A cysteine ends the chain of the target, a DUF4160 domain-containing protein. It belongs to a site that also includes a leucine-bearing strand and an arginine-rich helix.

Target sequence: MPQILRIGPYTIYFWSNENNPLEPIHVHIAEGTPSENATKIWITSTGKTLLSNNSSHIPDRILRKIMRIIESNSAAIIEKWINQFGEIRYFC

Starting binder, a nanobody: EVQLVESGGGLVQPGRSLTLSCAASGFISSTSNMGWYRQAPGKQRELVAAIIDQEAFYADSVKGRFTISRDNAKNSIYLQMNSLRPEDTALYYCAAGDDTYFFDYWGQGTQVTVSS

Here is the predicted structure of the unmutated complex.
């Protein structure tokens, strides 16, 4: 499981076993250790972010800041995704 | 302040169709991004469909069955739901926002129940 970033108490990551069928590129945000019920963020084809769900219940102000940081790192995240899965598709 | 009000939910049998409406009050730019989210019992609210940069996008679970559309003259968006399944049972929320893809405004939701 690639951990991409840590921002204060929050870990940003994606699961390495999401390839049957492969979902559009996304990351999760969890407080502390990764879990199955974590906030899910789509990475868009233009390097932006779109909220799928906020399962970690991150306060909106903090979530917005984390999403901006994820956007600043989108090229590296996309590269790690392609290295892991060999292909990529986008929600939007 | 923008307020969003959903309507059109109800109880329907599997295989049937429903149309959800979301009316906005206050100013909503014709270029604002909009979406439909749903929350099934015991689950988290999740994105179902969105209009981003004037294009429609869908979650894999509803692709081919649901259609999002927008009527700027009526300041409204719609979700046409066809071939409904029990797993589509949820409280459906309309959302809108102007800042990238972050939605600032949310409705109170309309209940859709698909049961035989």

Nothing here is tested in the lab: all structures and effects on binding are a model's predictions. Numbering is sequential along each chain, not by an antibody scheme.

Initially, the binder's framework lies along the strand, its CDR2 loop meets the end of the target chain, and its CDR3 loop reaches both strand and helix. Every mutation is made in the working design, the best binder so far, and judged against it.

Problem. In CDR2, Ile52 only grazes target Leu50 and Cys92, and Glu55 has no lasting contact. What does I52V+E55K do?

Solution. Predicted affinity increases, and both mutations are kept. Val52 packs against target Cys92, while Lys55 finds no steady partner. The shorter valine may fit better, but neither mutation is tested alone.

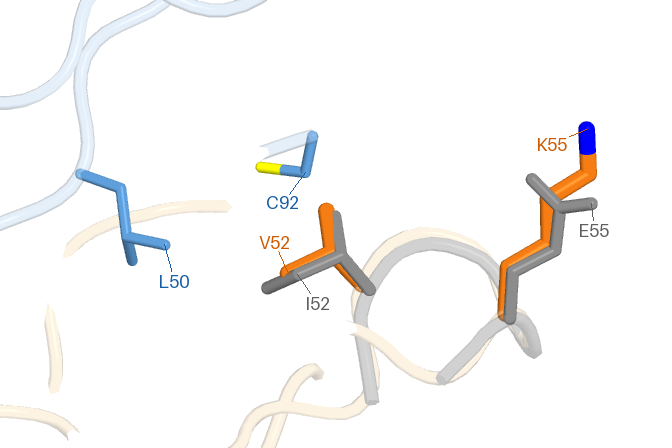
I52V+E55K is shown with old side chains in gray, new ones in orange, and target Leu50 and Cys92 in blue. Only one of the repeated predictions is pictured each time, with dashes for its possible hydrogen bonds; only those that persist from model to model count as bonds in the text.

Problem. Phe103 in CDR3 rests against target Leu50. What follows from F103S?

Solution. Predicted affinity decreases sharply, so Phe103 stays. Serine makes no stable contact. Binder Phe102 picks up target Leu50 but loses Leu63, and contacts with target Lys48 and Ser52 also go. A small polar group probably cannot replace the ring's hydrophobic cover over the strand.

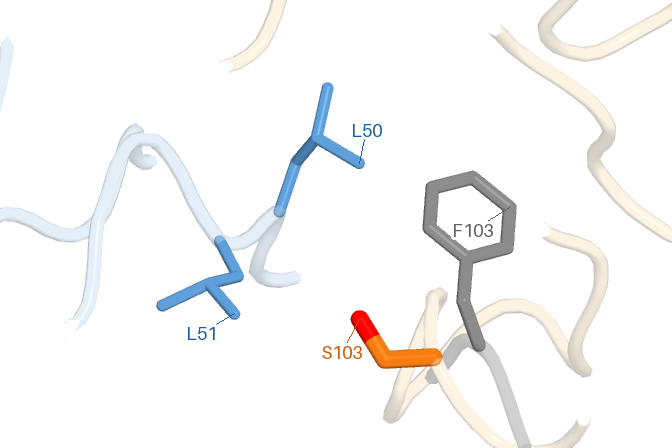
F103S is shown with target Leu50 and Leu51.

Problem. In CDR3, Asp99 currently has no steady partner, while Phe102 lies against target Asp60, Leu63, Arg64 and Met67 on the helix. How does D99A+F102H fare?

Solution. The pair decreases predicted affinity and is dropped. His102 hydrogen-bonds to target Asp60 and Arg64 but leaves Leu63 and Met67, and Ala99 holds no contact. Either the altered packing or the loss of negative charge near the arginines could be responsible.

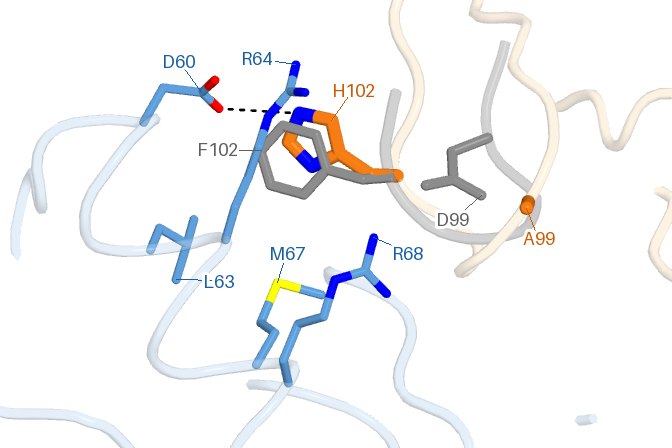
D99A+F102H appears with target Asp60, Leu63, Arg64, Met67 and Arg68.

Problem. With binder Phe102 on that same helical patch, what does F102M do?

Solution. Predicted affinity decreases, and the phenylalanine remains. Methionine, hydrophobic but flexible, touches the same target residues, so the contacts do not explain the loss.

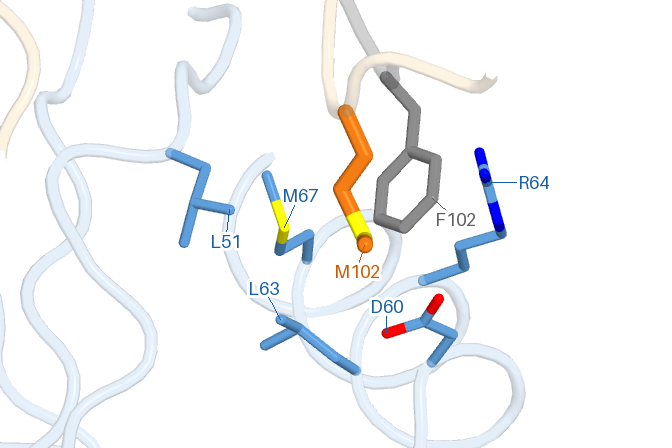
F102M is drawn beside target Asp60, Leu63, Arg64 and Met67.

Problem. Tyr58 in CDR2 just brushes target Phe91. What is the effect of Y58A?

Solution. Predicted affinity increases, and Y58A joins the working design. Alanine brushes Phe91 just as lightly. The ring appears dispensable, though the contacts offer no reason for the gain.

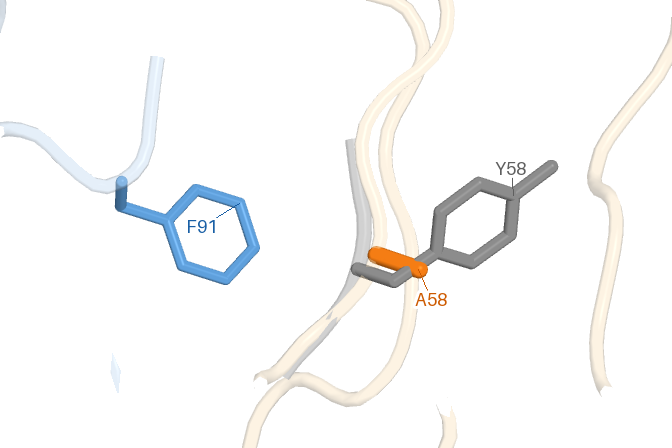
Y58A is shown with target Phe91.

Problem. In CDR2, Ala50 scarcely reaches target Leu50 and Phe91, while Phe57 presses against target Phe91 and Cys92. What happens with A50L+F57L?

Solution. There is a large decrease in predicted affinity, and neither mutation is kept. The model cannot place this binder reliably, so there are no contacts to interpret, and this design alone cannot separate the two changes.

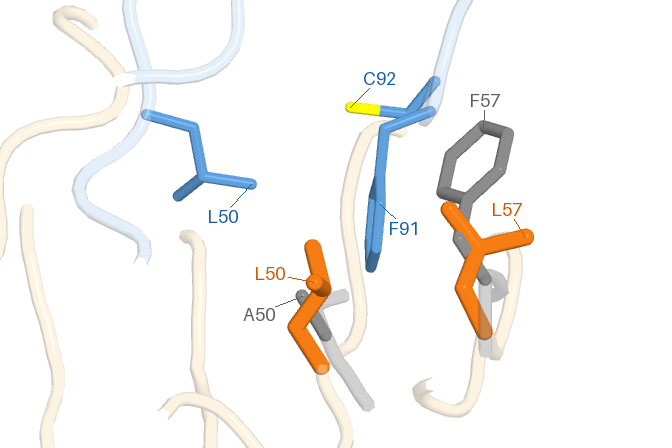
A50L+F57L appears with target Leu50, Phe91 and Cys92.

Problem. What does A50L do alone, starting from the same faint contact with target Leu50 and Phe91?

Solution. Predicted affinity is about unchanged, so Ala50 stays. The new leucine packs against target Leu50 and Cys92 while binder Val52 loses Cys92, perhaps an even trade. The previous loss thus seems to require F57L, by itself or in combination.

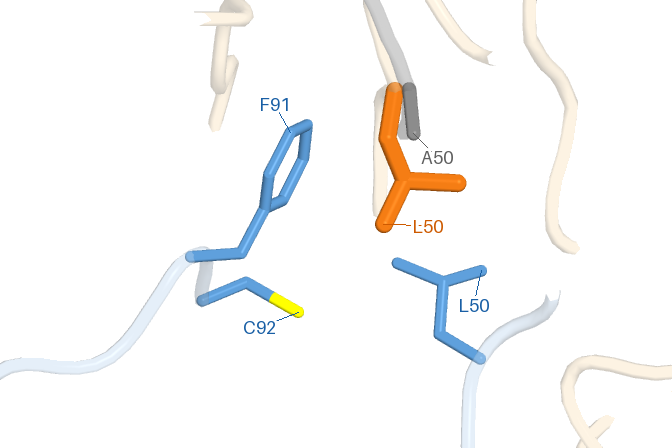
A50L is drawn beside target Leu50, Phe91 and Cys92.

Problem. Binder Ala50 still sits at the edge of target Leu50 and Phe91. How does A50R fare?

Solution. Predicted affinity decreases steeply, and the design is set aside. No trustworthy bound arrangement emerges. A long, charged side chain is plausibly hard to accommodate among these hydrophobic groups.

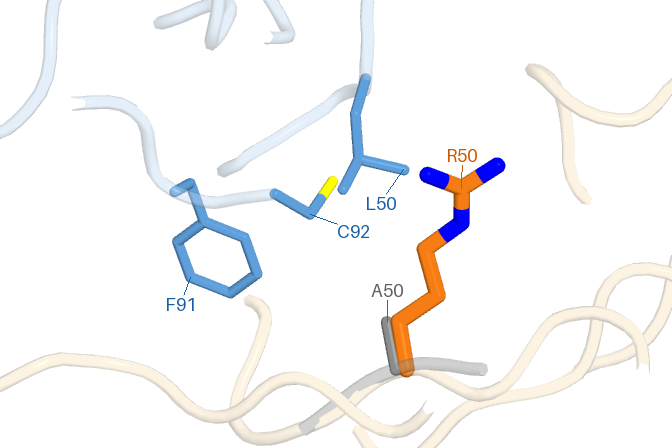
A50R is shown with target Leu50, Phe91 and Cys92.

Problem. Tyr101 in CDR3 lies against target Thr44, Lys48 and Thr49. What does Y101Q change?

Solution. Predicted affinity holds roughly level, and Tyr101 is retained. Glutamine keeps only the contact with Lys48, suggesting that the ring's packing against the threonines adds little.

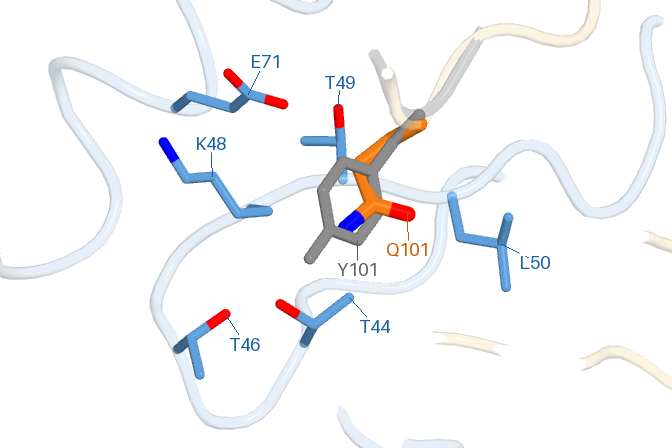
Y101Q appears with target residues including Thr44, Lys48 and Thr49.

Problem. Binder Phe57 covers target Phe91 and Cys92. What follows from F57G?

Solution. The mutation increases predicted affinity and is carried forward. Glycine hardly meets either residue, but binder Ala50 and Val52 now pack against target Leu50, and binder Asp53 hydrogen-bonds to target Thr46. In CDR3, Tyr101 leaves target Thr44 and Lys48, and Phe102 leaves target Met67. Removing the ring may let CDR2 settle closer to the strand.

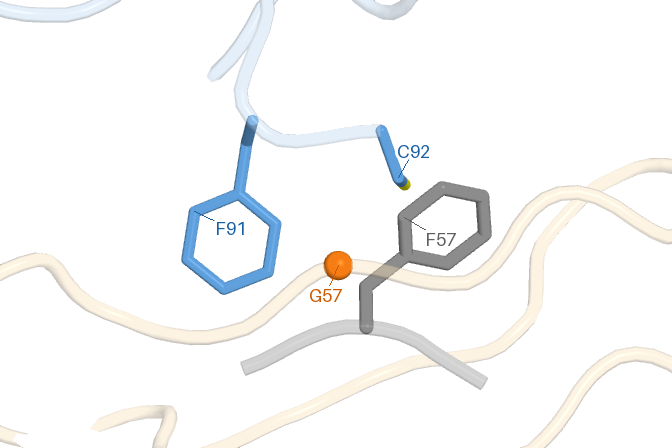
F57G is drawn beside target Phe91 and Cys92.

Problem. Binder Asp99 now forms salt bridges with target Arg64 and Arg68. What does D99Y do?

Solution. Predicted affinity barely moves, and Asp99 stays. Tyrosine finds no steady partner, binder Tyr101 loses target Glu71, and binder Phe102 loses target Leu63. The salt bridges may bring little net benefit, as is common where water competes for the charges.

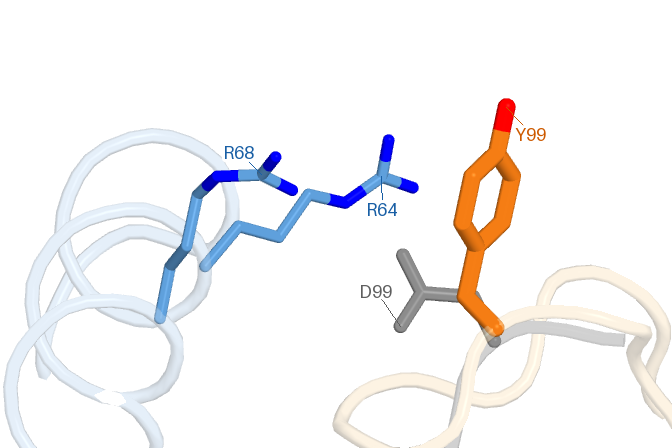
D99Y is shown with target Arg64 and Arg68.

Problem. Binder Ala58 grazes target Phe91, and binder Phe102 rests on target Asp60, Leu63 and Arg64. How does A58I+F102V compare?

Solution. With predicted affinity much the same, the pair is not adopted. Ile58 still only grazes its neighbor, and Val102 keeps target Leu63 and Arg64. In CDR2, Asp53 gains packing with target Lys48, while Ala50 and Lys55 lose target Leu50 and Thr46, respectively. These shifts may be minor or may cancel.

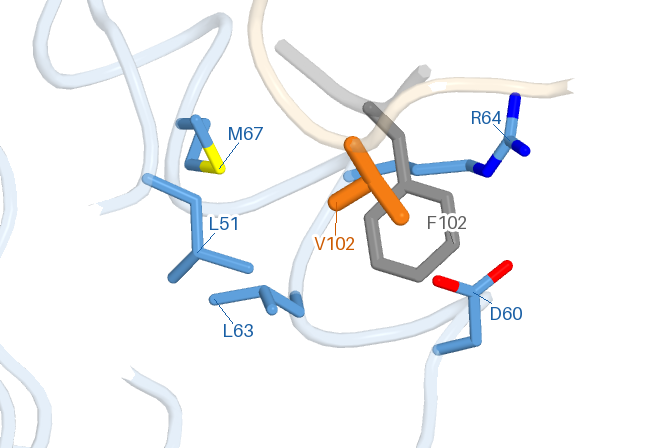
F102V appears with target Asp60, Leu63, Arg64 and Met67.

Problem. What if F102E puts an acid in place of the ring that meets target Asp60, Leu63 and Arg64?

Solution. Predicted affinity is essentially unchanged, and the working design stands. Glu102 packs only against Arg64. Binder Asp99 loses its salt bridge to that arginine, and binder Tyr101 its hydrogen bond to target Glu71. Hydrophobic packing at binder position 102 seems to matter little in this background.

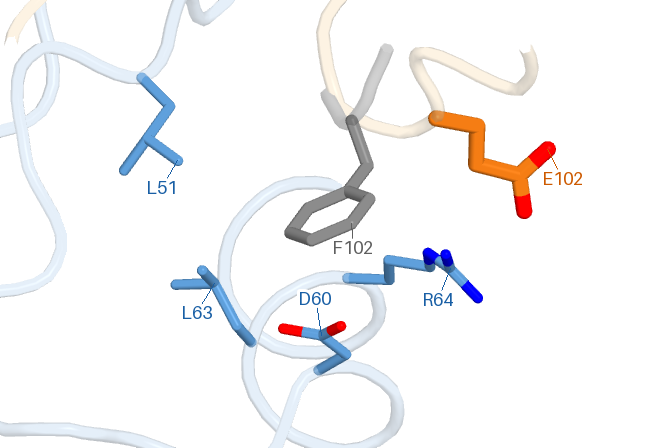
F102E is drawn beside target Asp60, Leu63 and Arg64.

Problem. Binder Lys55 now leans on target Thr46, and binder Gly57 skims target Phe91 and Cys92. What happens when K55E+G57F restores the starting residues?

Solution. Predicted affinity decreases, so Lys55 and Gly57 remain. Phe57 regains its old packing, Glu55 has no stable contact, and CDR2 loses its packing against target Leu50 and its hydrogen bond to target Thr46. This fits the idea that the ring holds CDR2 away, although the charge reversal may contribute.

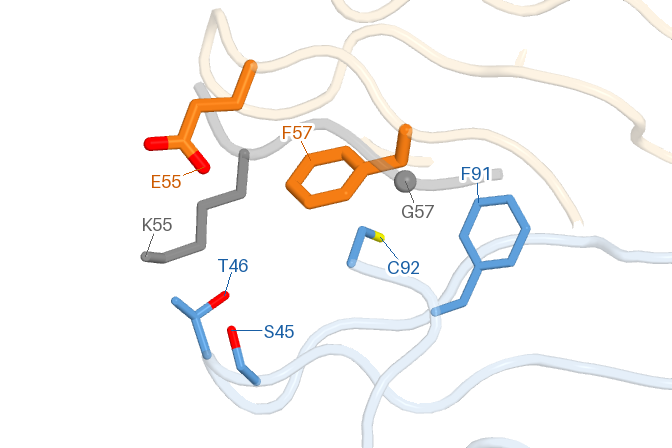
K55E+G57F is shown with target Ser45, Thr46, Phe91 and Cys92.

Problem. Binder Ala50 now sits against target Leu50. What is the effect of A50M?

Solution. A decrease in predicted affinity leaves alanine in place. Methionine still meets Leu50. Binder Lys55 trades packing against target Thr46 for a hydrogen bond to Ser45, and binder Asp53 and Tyr101 gain packing with target Lys48 and Arg64, respectively. The added bulk may nudge a snug loop, but the contacts give no clear cause.

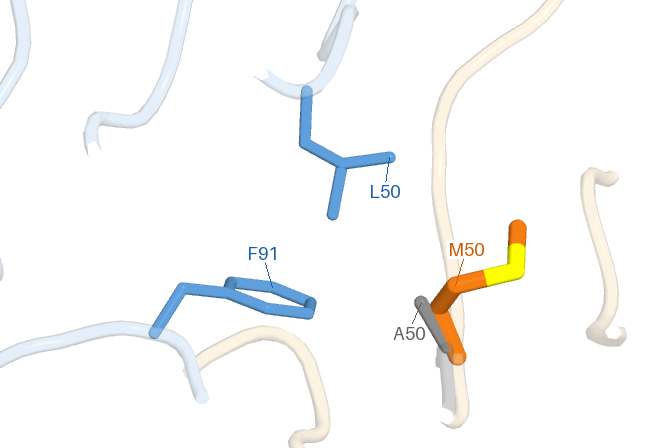
A50M appears with target Leu50 and Phe91.

Problem. Binder Thr100 hydrogen-bonds to the backbone of target Thr49. Its neighbor Tyr101 lies on target Met67, Arg68 and Glu71, hydrogen-bonding to the last. What does T100P+Y101L do?

Solution. Predicted affinity stays about level, and neither mutation is kept. Pro100 meets target Arg68 and Leu101 meets target Lys48. Binder Phe102 regains target Met67, while binder Asp99 loses its bridge to target Arg64. New packing may offset the lost polar contacts.

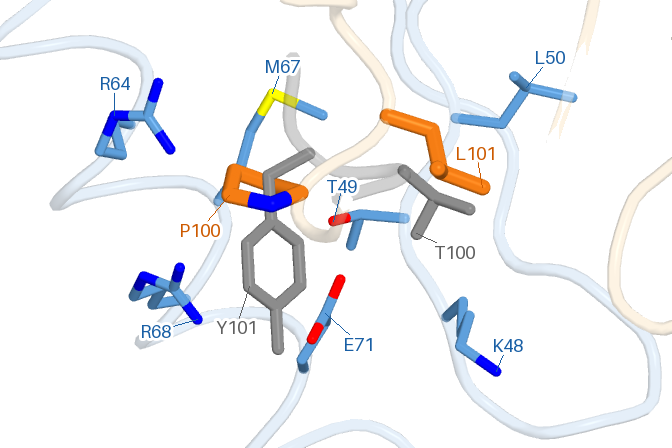
T100P+Y101L is drawn beside target Lys48, Thr49, Met67, Arg68 and Glu71.

Problem. Binder Phe102 still contacts target Asp60, Leu63 and Arg64. What follows from F102G?

Solution. Predicted affinity shows no real change, and Phe102 stays. The backbones of binder Gly102 and Phe103 hydrogen-bond to target Arg64. This may compensate for losing the ring, the salt bridge from Asp99 to target Arg64, and the hydrogen bond from Tyr101 to target Glu71.

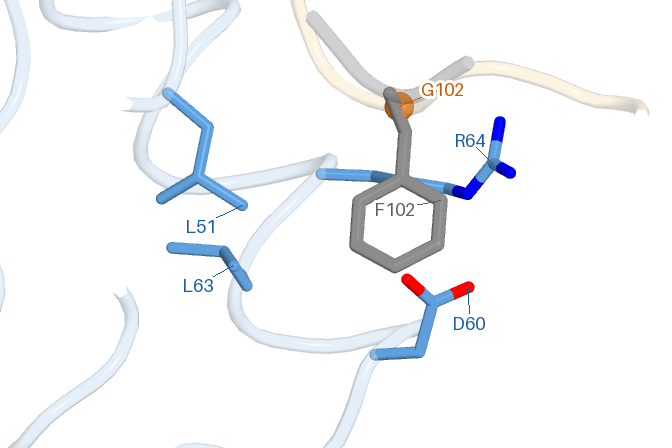
F102G is shown with target Asp60, Leu63 and Arg64.

The best design overall carries I52V+E55K+F57G+Y58A. Its predicted affinity is far above the starting binder's, and its interface is modelled with confidence.

Final sequence: EVQLVESGGGLVQPGRSLTLSCAASGFISSTSNMGWYRQAPGKQRELVAAIVDQKAGAADSVKGRFTISRDNAKNSIYLQMNSLRPEDTALYYCAAGDDTYFFDYWGQGTQVTVSS

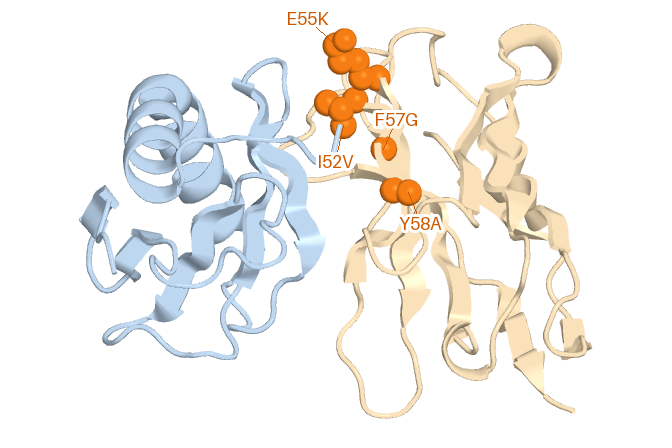
The whole final complex shows the target in pale blue, the binder in pale orange, and the side chains that differ from the start as orange spheres.

The predictions favor a binder that surrounds target Leu50 with hydrophobic side chains, here Leu47, Ala50, Val52 and Phe103. In the framework, Tyr37 and Leu47 hydrogen-bond to the backbone of target Leu51 and Ser52, and binder Asp60 pairs with target Arg89, though no mutation probes these contacts.

CDR3 is more tolerant where it faces the helix. Once Gly57 is present, the changes tried at binder positions 99 to 102 leave predicted affinity similar, although F102M and D99A+F102H decrease it in an earlier background.

In CDR2, the predictions favor compact residues: alanine at 50 and 58, glycine at 57, and valine at 52, introduced together with Lys55. That arrangement brings binder Asp53 to target Thr46 and Lys48. The choices to avoid in the binder are serine at 103, arginine or methionine at 50, leucines at both 50 and 57, and a return to phenylalanine at 57.